Heavy-chain and light-chain mutations in an antibody designed against a HicB-like antitoxin

A phenylalanine on a glutamate-rich helix was the most distinctive residue of the target site, a large aromatic ring in acidic surroundings. The target was a HicB-like antitoxin domain-containing protein from a toxin-antitoxin system, and the binder was an antibody Fv. All structures described here were computed models, and all binding outcomes were predicted from them rather than measured.

Target sequence: MRYAIVIEKSESNFSAYVPDLPGCIATGATVAEVESEIREAIAFHLEGMREDGMPPPMPQSQVEYVDIAA

Starting design: VH: EVQLVESGAEVKKPGSSVKVSCKASGGSFRFGYISWVRQAPGQGLEWMGRIYAGNGETRYAQKFQGRVTITADESTSTAYMELSSLRSEDTAVYYCARLGPKDDGPGDAYWGQGTTVTVSS VL: QSALTQPASVSGSLGQSVTISCTGTSSEFGDLGSVSWYQQHPGKAPNLMIHDSTRPSGVSNRFSGSKSGNTASLTISGLQAEDEADYYCSSSNEELYRVFGGGTKLTVL

Co-folded model of the target and the binder:
């Protein structure tokens, strides 16, 4: 199962969120760290949903890059 | 190792509220999936609700909807359960519990010691 | 009354096997969600024994769990005196989120 993530850079760190899992976020000092943290966050989020009897949402988001004339 | 320590016993009058704390140590609190379960004297376990500490999302058992509020404070690694409009039938031991790691079977693997709440006039 | 039904009590002799059932009511459960089994000795917090069919580290392999449709079972083989306790199942669905069964008192004869 594959969920899209979005990684944002701030002045001091990186953050990630999961479009299909609202509230599932992670931060890290590097891109590699935040990827590891968000993977763990997704796993816990899905497991908690299963424990509540809630089916995990199917991944439906797709991330695209669109060229825009400057 | 995750450990959960609850606040001390409470004696309350009918109509009042109680707020029980559950301080977590070990593990990542923001990934914590924390439930509250009570047990009246001589009775079974009763699930009240849960919170995902990472985003504050809550779910409450229908029986307690409108009377229970579960919160979490990441800065102190503490979850709270507040039950309002207390009655004598709310006399029970109140437990907090946390989801275990996925590799170890992710039921509620960690439990607080329980907080006795007595509601009497 | 809980939406999950357990027998009020079961008994078995030392060395025997017992099975404790946990059945969802048809009005409130279709299939059970994830099922956990807890052991509780008097005056103690519950202790997780089984999640679905997975045994946490440190739990004896004498404990096993199974689930089919709206029914789950906990089987304890080779009964020992310390197995005498109350046992609770817990399961979920989208409507109830999570509930506990009424509990089963296991007596070891």

Residues were numbered sequentially along each chain, without a standard antibody scheme. Each candidate was made from the best design so far, called the baseline, and compared with it. The starting design served as the first baseline, although it could not be placed on the target with confidence.

The first candidate, heavy-chain G107->Y in CDR-H3, was predicted to bind more weakly. It put a bulky ring where glycine had allowed the loop considerable freedom. Neither version had a reliable orientation on the target, so contacts could not explain the result.

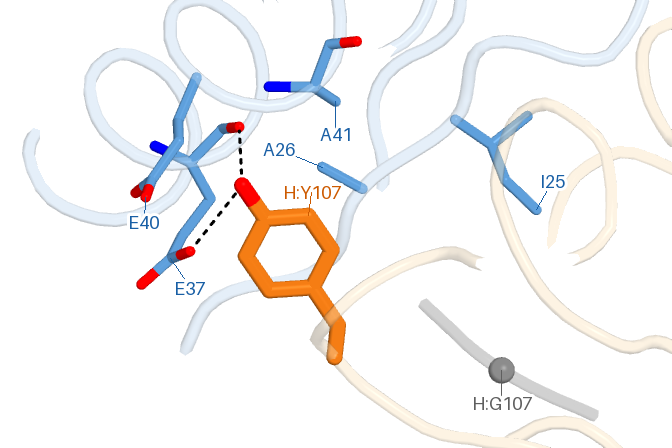
Heavy-chain G107->Y, with the old binder overlaid on the new pose, the old residue in gray, the new one in orange and target I25, A26, E37, E40 and A41 in blue. Dashes in these pictures mark polar contacts in a single prediction; the description keeps to bonds found in a majority of the models.

Heavy-chain G32->Y, the same exchange in CDR-H1, was expected to reduce affinity. The complex remained uncertain, and the tyrosine could not be assigned a partner on the target.

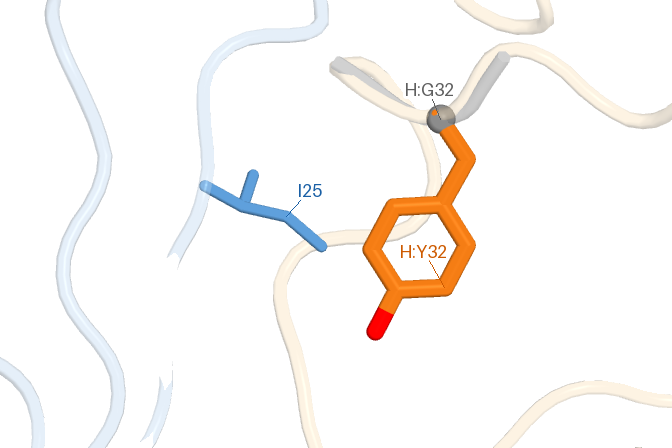
Heavy-chain G32->Y near target I25, with the old binder overlaid on the new pose.

For heavy-chain F31->Y/Y52->R/L99->Y, the predicted effect was negative. This candidate altered all three heavy-chain CDRs, adding a hydroxyl to the first, a positive charge to the second and a ring to the third. No dependable binding geometry emerged, and the loss could not be traced to any one mutation.

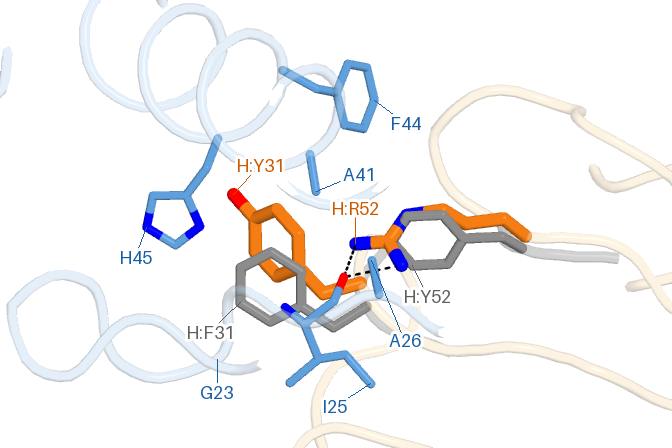
An overlay of heavy-chain F31->Y/Y52->R with target G23, I25, A26, A41, F44 and H45.

Light-chain H51->Y, a framework mutation, was predicted to bind worse. Tyrosine is longer than histidine and offers different hydrogen bonds, but with both complexes uncertain, the cause stayed unknown.

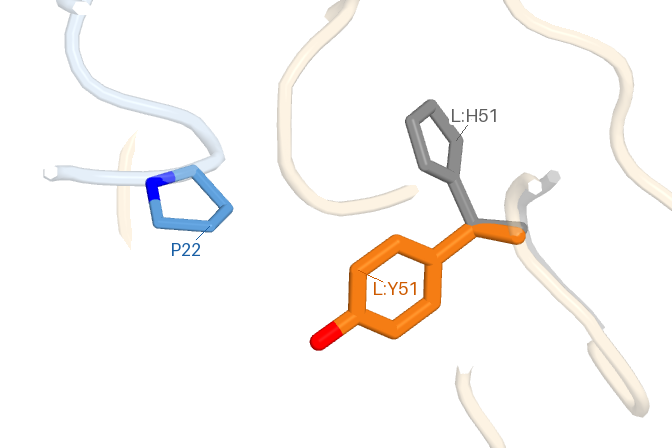
An overlay of light-chain H51->Y near target P22.

Heavy-chain R59->I in CDR-H2 was expected to reduce affinity. Removing a positive charge might have been unhelpful against such an acidic target, though there were no trustworthy contacts to support that inference. The starting design remained the baseline.

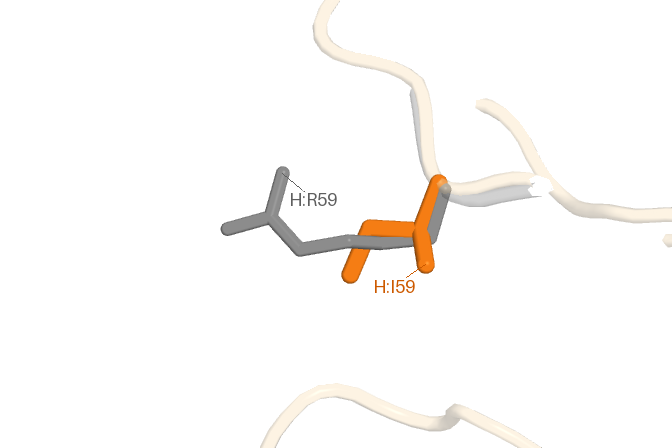
An overlay of heavy-chain R59->I, with no target residue close enough to be drawn.

Heavy-chain D108->M in CDR-H3 was predicted to bind more tightly. The antibody now took a defined position, in which the methionine only grazed target E51. So slight a contact suggested that the benefit came mainly from removing the aspartate, whose negative charge could have repelled that glutamate. This candidate became the baseline.

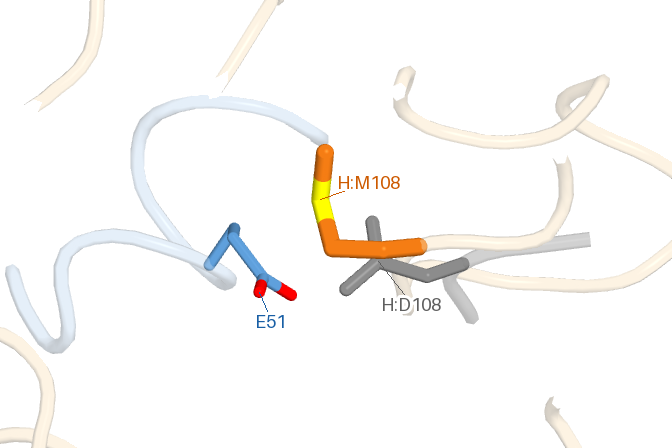
Heavy-chain D108->M beside target E51.

On the new baseline, heavy-chain G32->Y was predicted to bind far more weakly. The glycine had made no consistent contact with the target, yet with tyrosine the antibody lost its defined position. The ring may have disturbed the neighbouring loops as they were then arranged, but direct contacts offered no explanation.

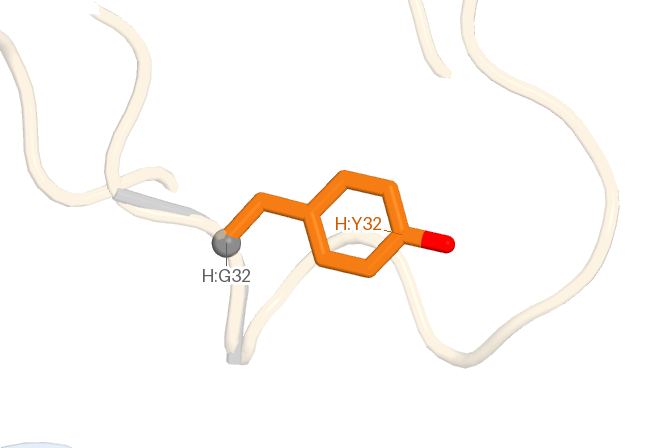
Heavy-chain G32->Y laid onto the baseline pose, with no target residue close enough to be drawn.

The predicted effect of heavy-chain F31->R in CDR-H1 was strongly negative. The phenylalanine had rested against target E40, A41 and F44, whereas the arginine variant could not be placed reliably. An acidic helix might seem to invite arginine, but this patch also offered an alanine methyl group and an aromatic ring, which probably suited a flat, nonpolar partner better.

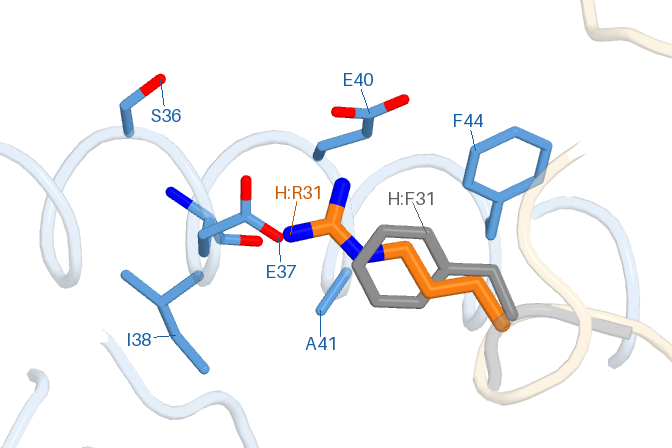
Heavy-chain F31->R laid onto the baseline pose, near target E37, E40, A41 and F44.

Heavy-chain K102->P in CDR-H3 was expected to enhance affinity greatly. The lysine had found no lasting partner, while the proline settled against target A43 and F44. Along the loop, heavy-chain P106 gained packing against target R50 and E51, although light-chain S92 lost a hydrogen bond to the backbone of target G53. Proline probably helped both by covering a nonpolar patch and by restricting the loop to a suitable shape. The mutation joined heavy-chain M108 in the baseline.

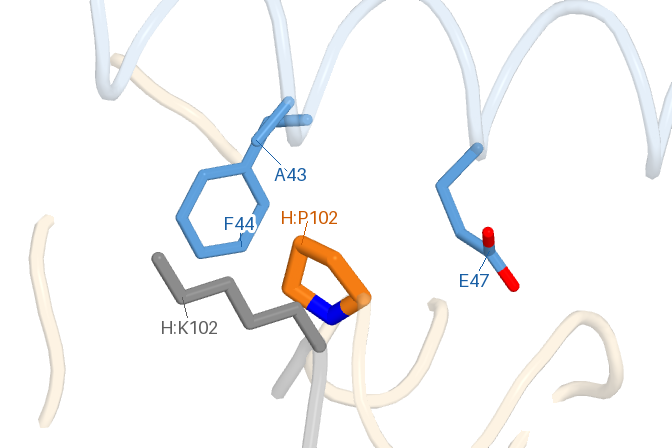
Heavy-chain K102->P with target A43, F44 and E47.

A candidate combining heavy-chain R30->I/F31->R with light-chain S92->G was predicted to bind much worse. Heavy-chain position 30 lost its salt bridge to target E37, but the new R31 formed one, bonded to that glutamate's backbone and still lay against target E40, A41 and F44. In CDR-L3, the serine's hydrogen bonds to the backbone of target E51 and D52 gave way to a glancing contact with G53, and light-chain L96 came away from target G53 and M54. The replacement salt bridge evidently did not compensate for the other changes.

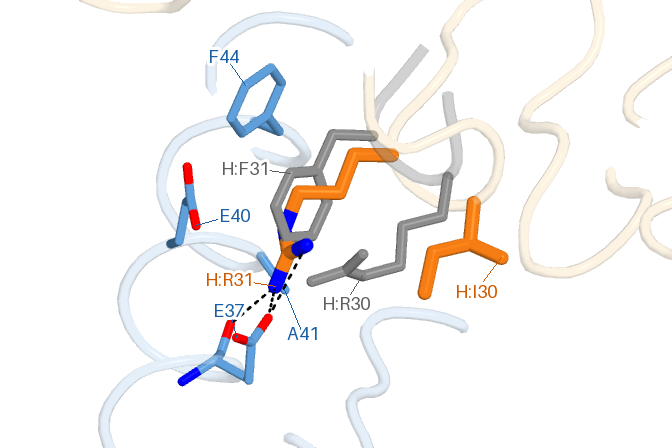
Heavy-chain R30->I/F31->R with target E37, E40, A41 and F44.

Heavy-chain L99->A in CDR-H3 was expected to reduce affinity sharply. The leucine had lain against target E47 and E51, and shortening it left the whole complex uncertain. Glutamates have nonpolar carbons beneath their charged tips, and leucine plausibly covered surface that alanine could not reach.

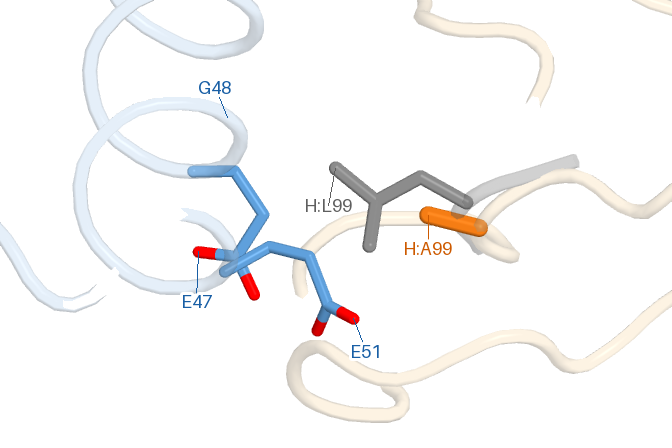
Heavy-chain L99->A laid onto the baseline pose, near target E47, G48 and E51.

With heavy-chain P106->N, the antibody was predicted to bind far more weakly. The proline had contacted target E47, R50 and E51, while asparagine kept only E47. Two hydrogen bonds also disappeared, one from the heavy-chain G107 backbone to target E51 and one from light-chain S92 to the backbone of target D52. The baseline kept its proline.

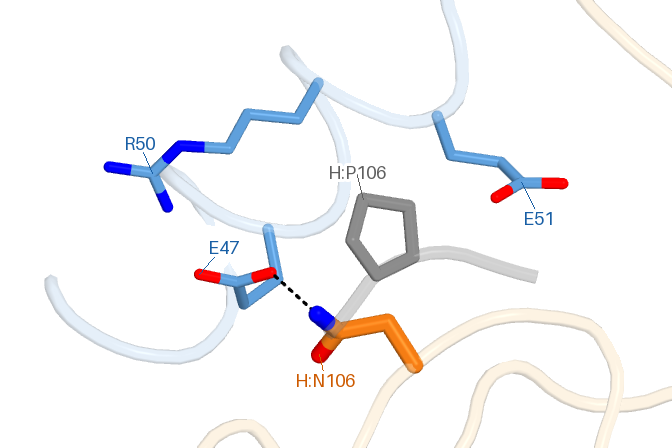
Heavy-chain P106->N with target E47, R50 and E51.

Heavy-chain P106->G left predicted affinity about unchanged. Glycine merely brushed target E47 and the same two hydrogen bonds were lost, so those losses alone could not explain the asparagine result. This time, however, heavy-chain P102 gained packing against target E47, while heavy-chain Y52 and light-chain S34 bonded to the backbones of target H45 and R50, respectively. Glycine may have permitted a compensating adjustment that asparagine did not. The baseline stayed as it was.

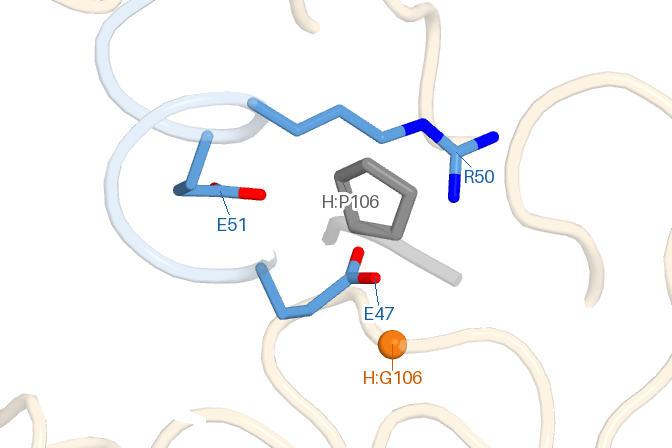
Heavy-chain P106->G with target E47, R50 and E51.

For heavy-chain Y52->S/G105->R together with light-chain S92->F, the predicted effect was strongly negative. The tyrosine had covered target G48 and bonded to the backbone of M49, and serine did neither. The arginine found no steady partner where glycine had skimmed target E47. The light-chain phenylalanine traded hydrogen bonds to the target backbone for packing against E51, D52 and G53. Some contacts formed elsewhere, but heavy-chain N55 lost its bond to the backbone of target G23, and heavy-chain P106 left target R50 and E51. The share of each mutation could not be separated.

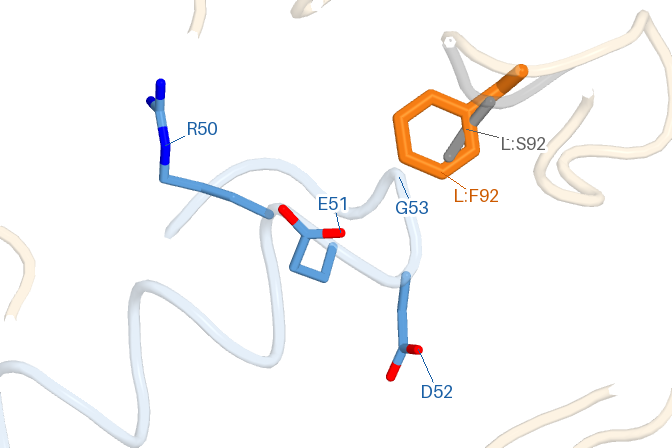
An overlay of light-chain S92->F with target R50, E51, D52 and G53.

Heavy-chain R30->I alone was predicted to bind about as well as the baseline, and was not kept. The salt bridge to target E37 vanished with nothing in its place, suggesting that it had contributed little, as is common for charge pairs exposed to water. This pointed to heavy-chain F31->R, light-chain S92->G or their combination as the likelier cause of the earlier loss involving this mutation.

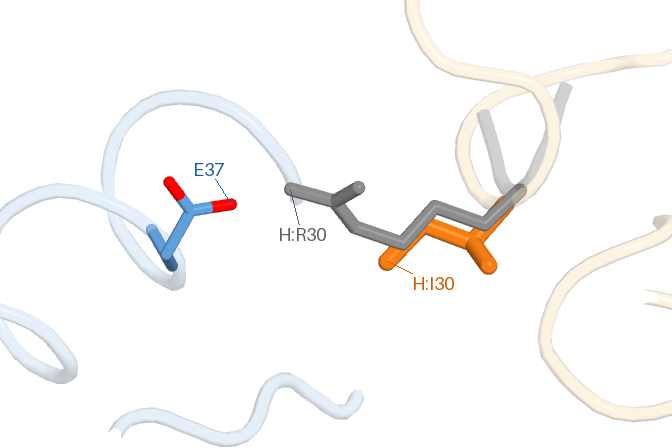
Heavy-chain R30->I beside target E37.

Heavy-chain F31->R/L99->P with light-chain E28->D was expected to reduce affinity severely. The light-chain glutamate had made no persistent contact, but the two heavy-chain residues had together covered target E40, A41, F44, E47 and E51. The candidate had no reliable placement, consistent with the earlier single mutations that removed either hydrophobic side chain.

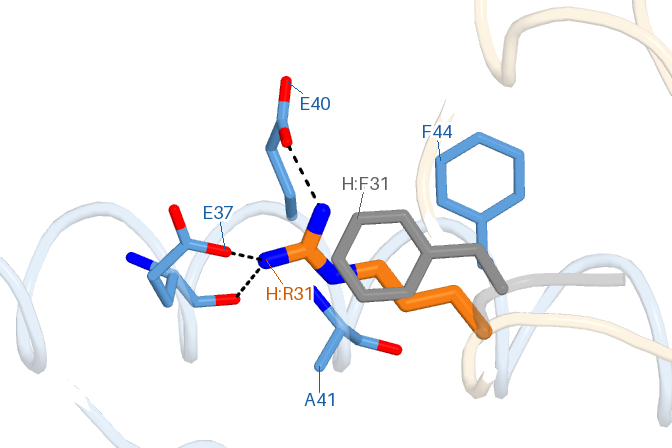
Heavy-chain F31->R with target E37, E40, A41 and F44.

Heavy-chain S28->T/G32->Y/P106->G was predicted to bind better and became the baseline. Positions 28 and 32 had lacked steady contacts, but now the threonine lightly touched target E37 and the tyrosine lay against target F44. The glycine gave up proline's packing and only brushed target E47. Heavy-chain F31 gained target A26, heavy-chain Y52 shifted from target G48 and M49 to H45, and heavy-chain R30 lost its salt bridge. Aromatic packing by the new tyrosine was a plausible contributor, but it was not isolated here, and that mutation had twice been unfavorable alone. Its effect probably depended on its surroundings, which now included heavy-chain T28, P102 and G106.

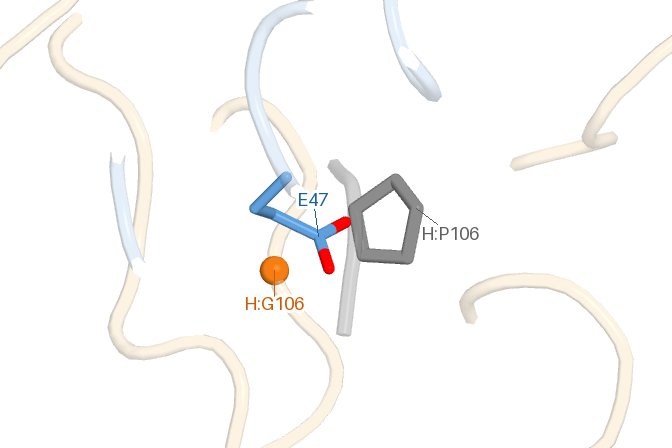
An overlay of heavy-chain P106->G near target E47.

That candidate was the best overall and was predicted to bind far more tightly than the start. It carried heavy-chain S28->T/G32->Y/K102->P/P106->G/D108->M with an unchanged light chain, and its interface was modelled with confidence.

Final design: VH: EVQLVESGAEVKKPGSSVKVSCKASGGTFRFYYISWVRQAPGQGLEWMGRIYAGNGETRYAQKFQGRVTITADESTSTAYMELSSLRSEDTAVYYCARLGPPDDGGGMAYWGQGTTVTVSS VL: QSALTQPASVSGSLGQSVTISCTGTSSEFGDLGSVSWYQQHPGKAPNLMIHDSTRPSGVSNRFSGSKSGNTASLTISGLQAEDEADYYCSSSNEELYRVFGGGTKLTVL

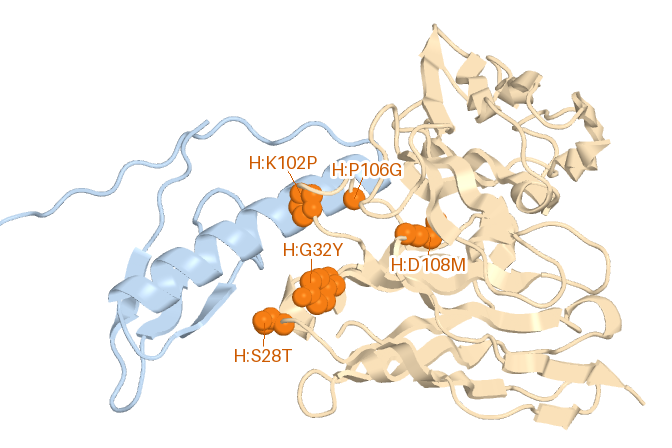
The final complex, with the target in pale blue, the binder in pale orange and side chains that differ from the start as orange spheres.

Taken together, the predictions favored nonpolar and aromatic side chains around target F44. Heavy-chain F31 covered the side toward target A26, E40 and A41, heavy-chain P102 and L99 covered the side toward target E47, and heavy-chain Y32 added a ring against F44 itself. Heavy-chain Y52 met the adjacent target H45, and light-chain L96 rested on target M54.

At the charged end of the helix, the favored model used complementary partners, most of them never varied alone. Heavy-chain R50, R59 and Y33 engaged target D52, light-chain R98 paired with target E51, and light-chain D52 and H51 held target R50.

The predictions disfavored aspartate at heavy-chain 108, arginine at heavy-chain 31 and a shortened side chain at heavy-chain 99, and neither combination that replaced light-chain S92 fared well. Heavy-chain 106 accepted proline or glycine but not asparagine, and tyrosine at heavy-chain 32 appeared to need the right neighbours. Above all, they favored preserving close packing along the target helix, while the salt bridge to target E37 appeared dispensable.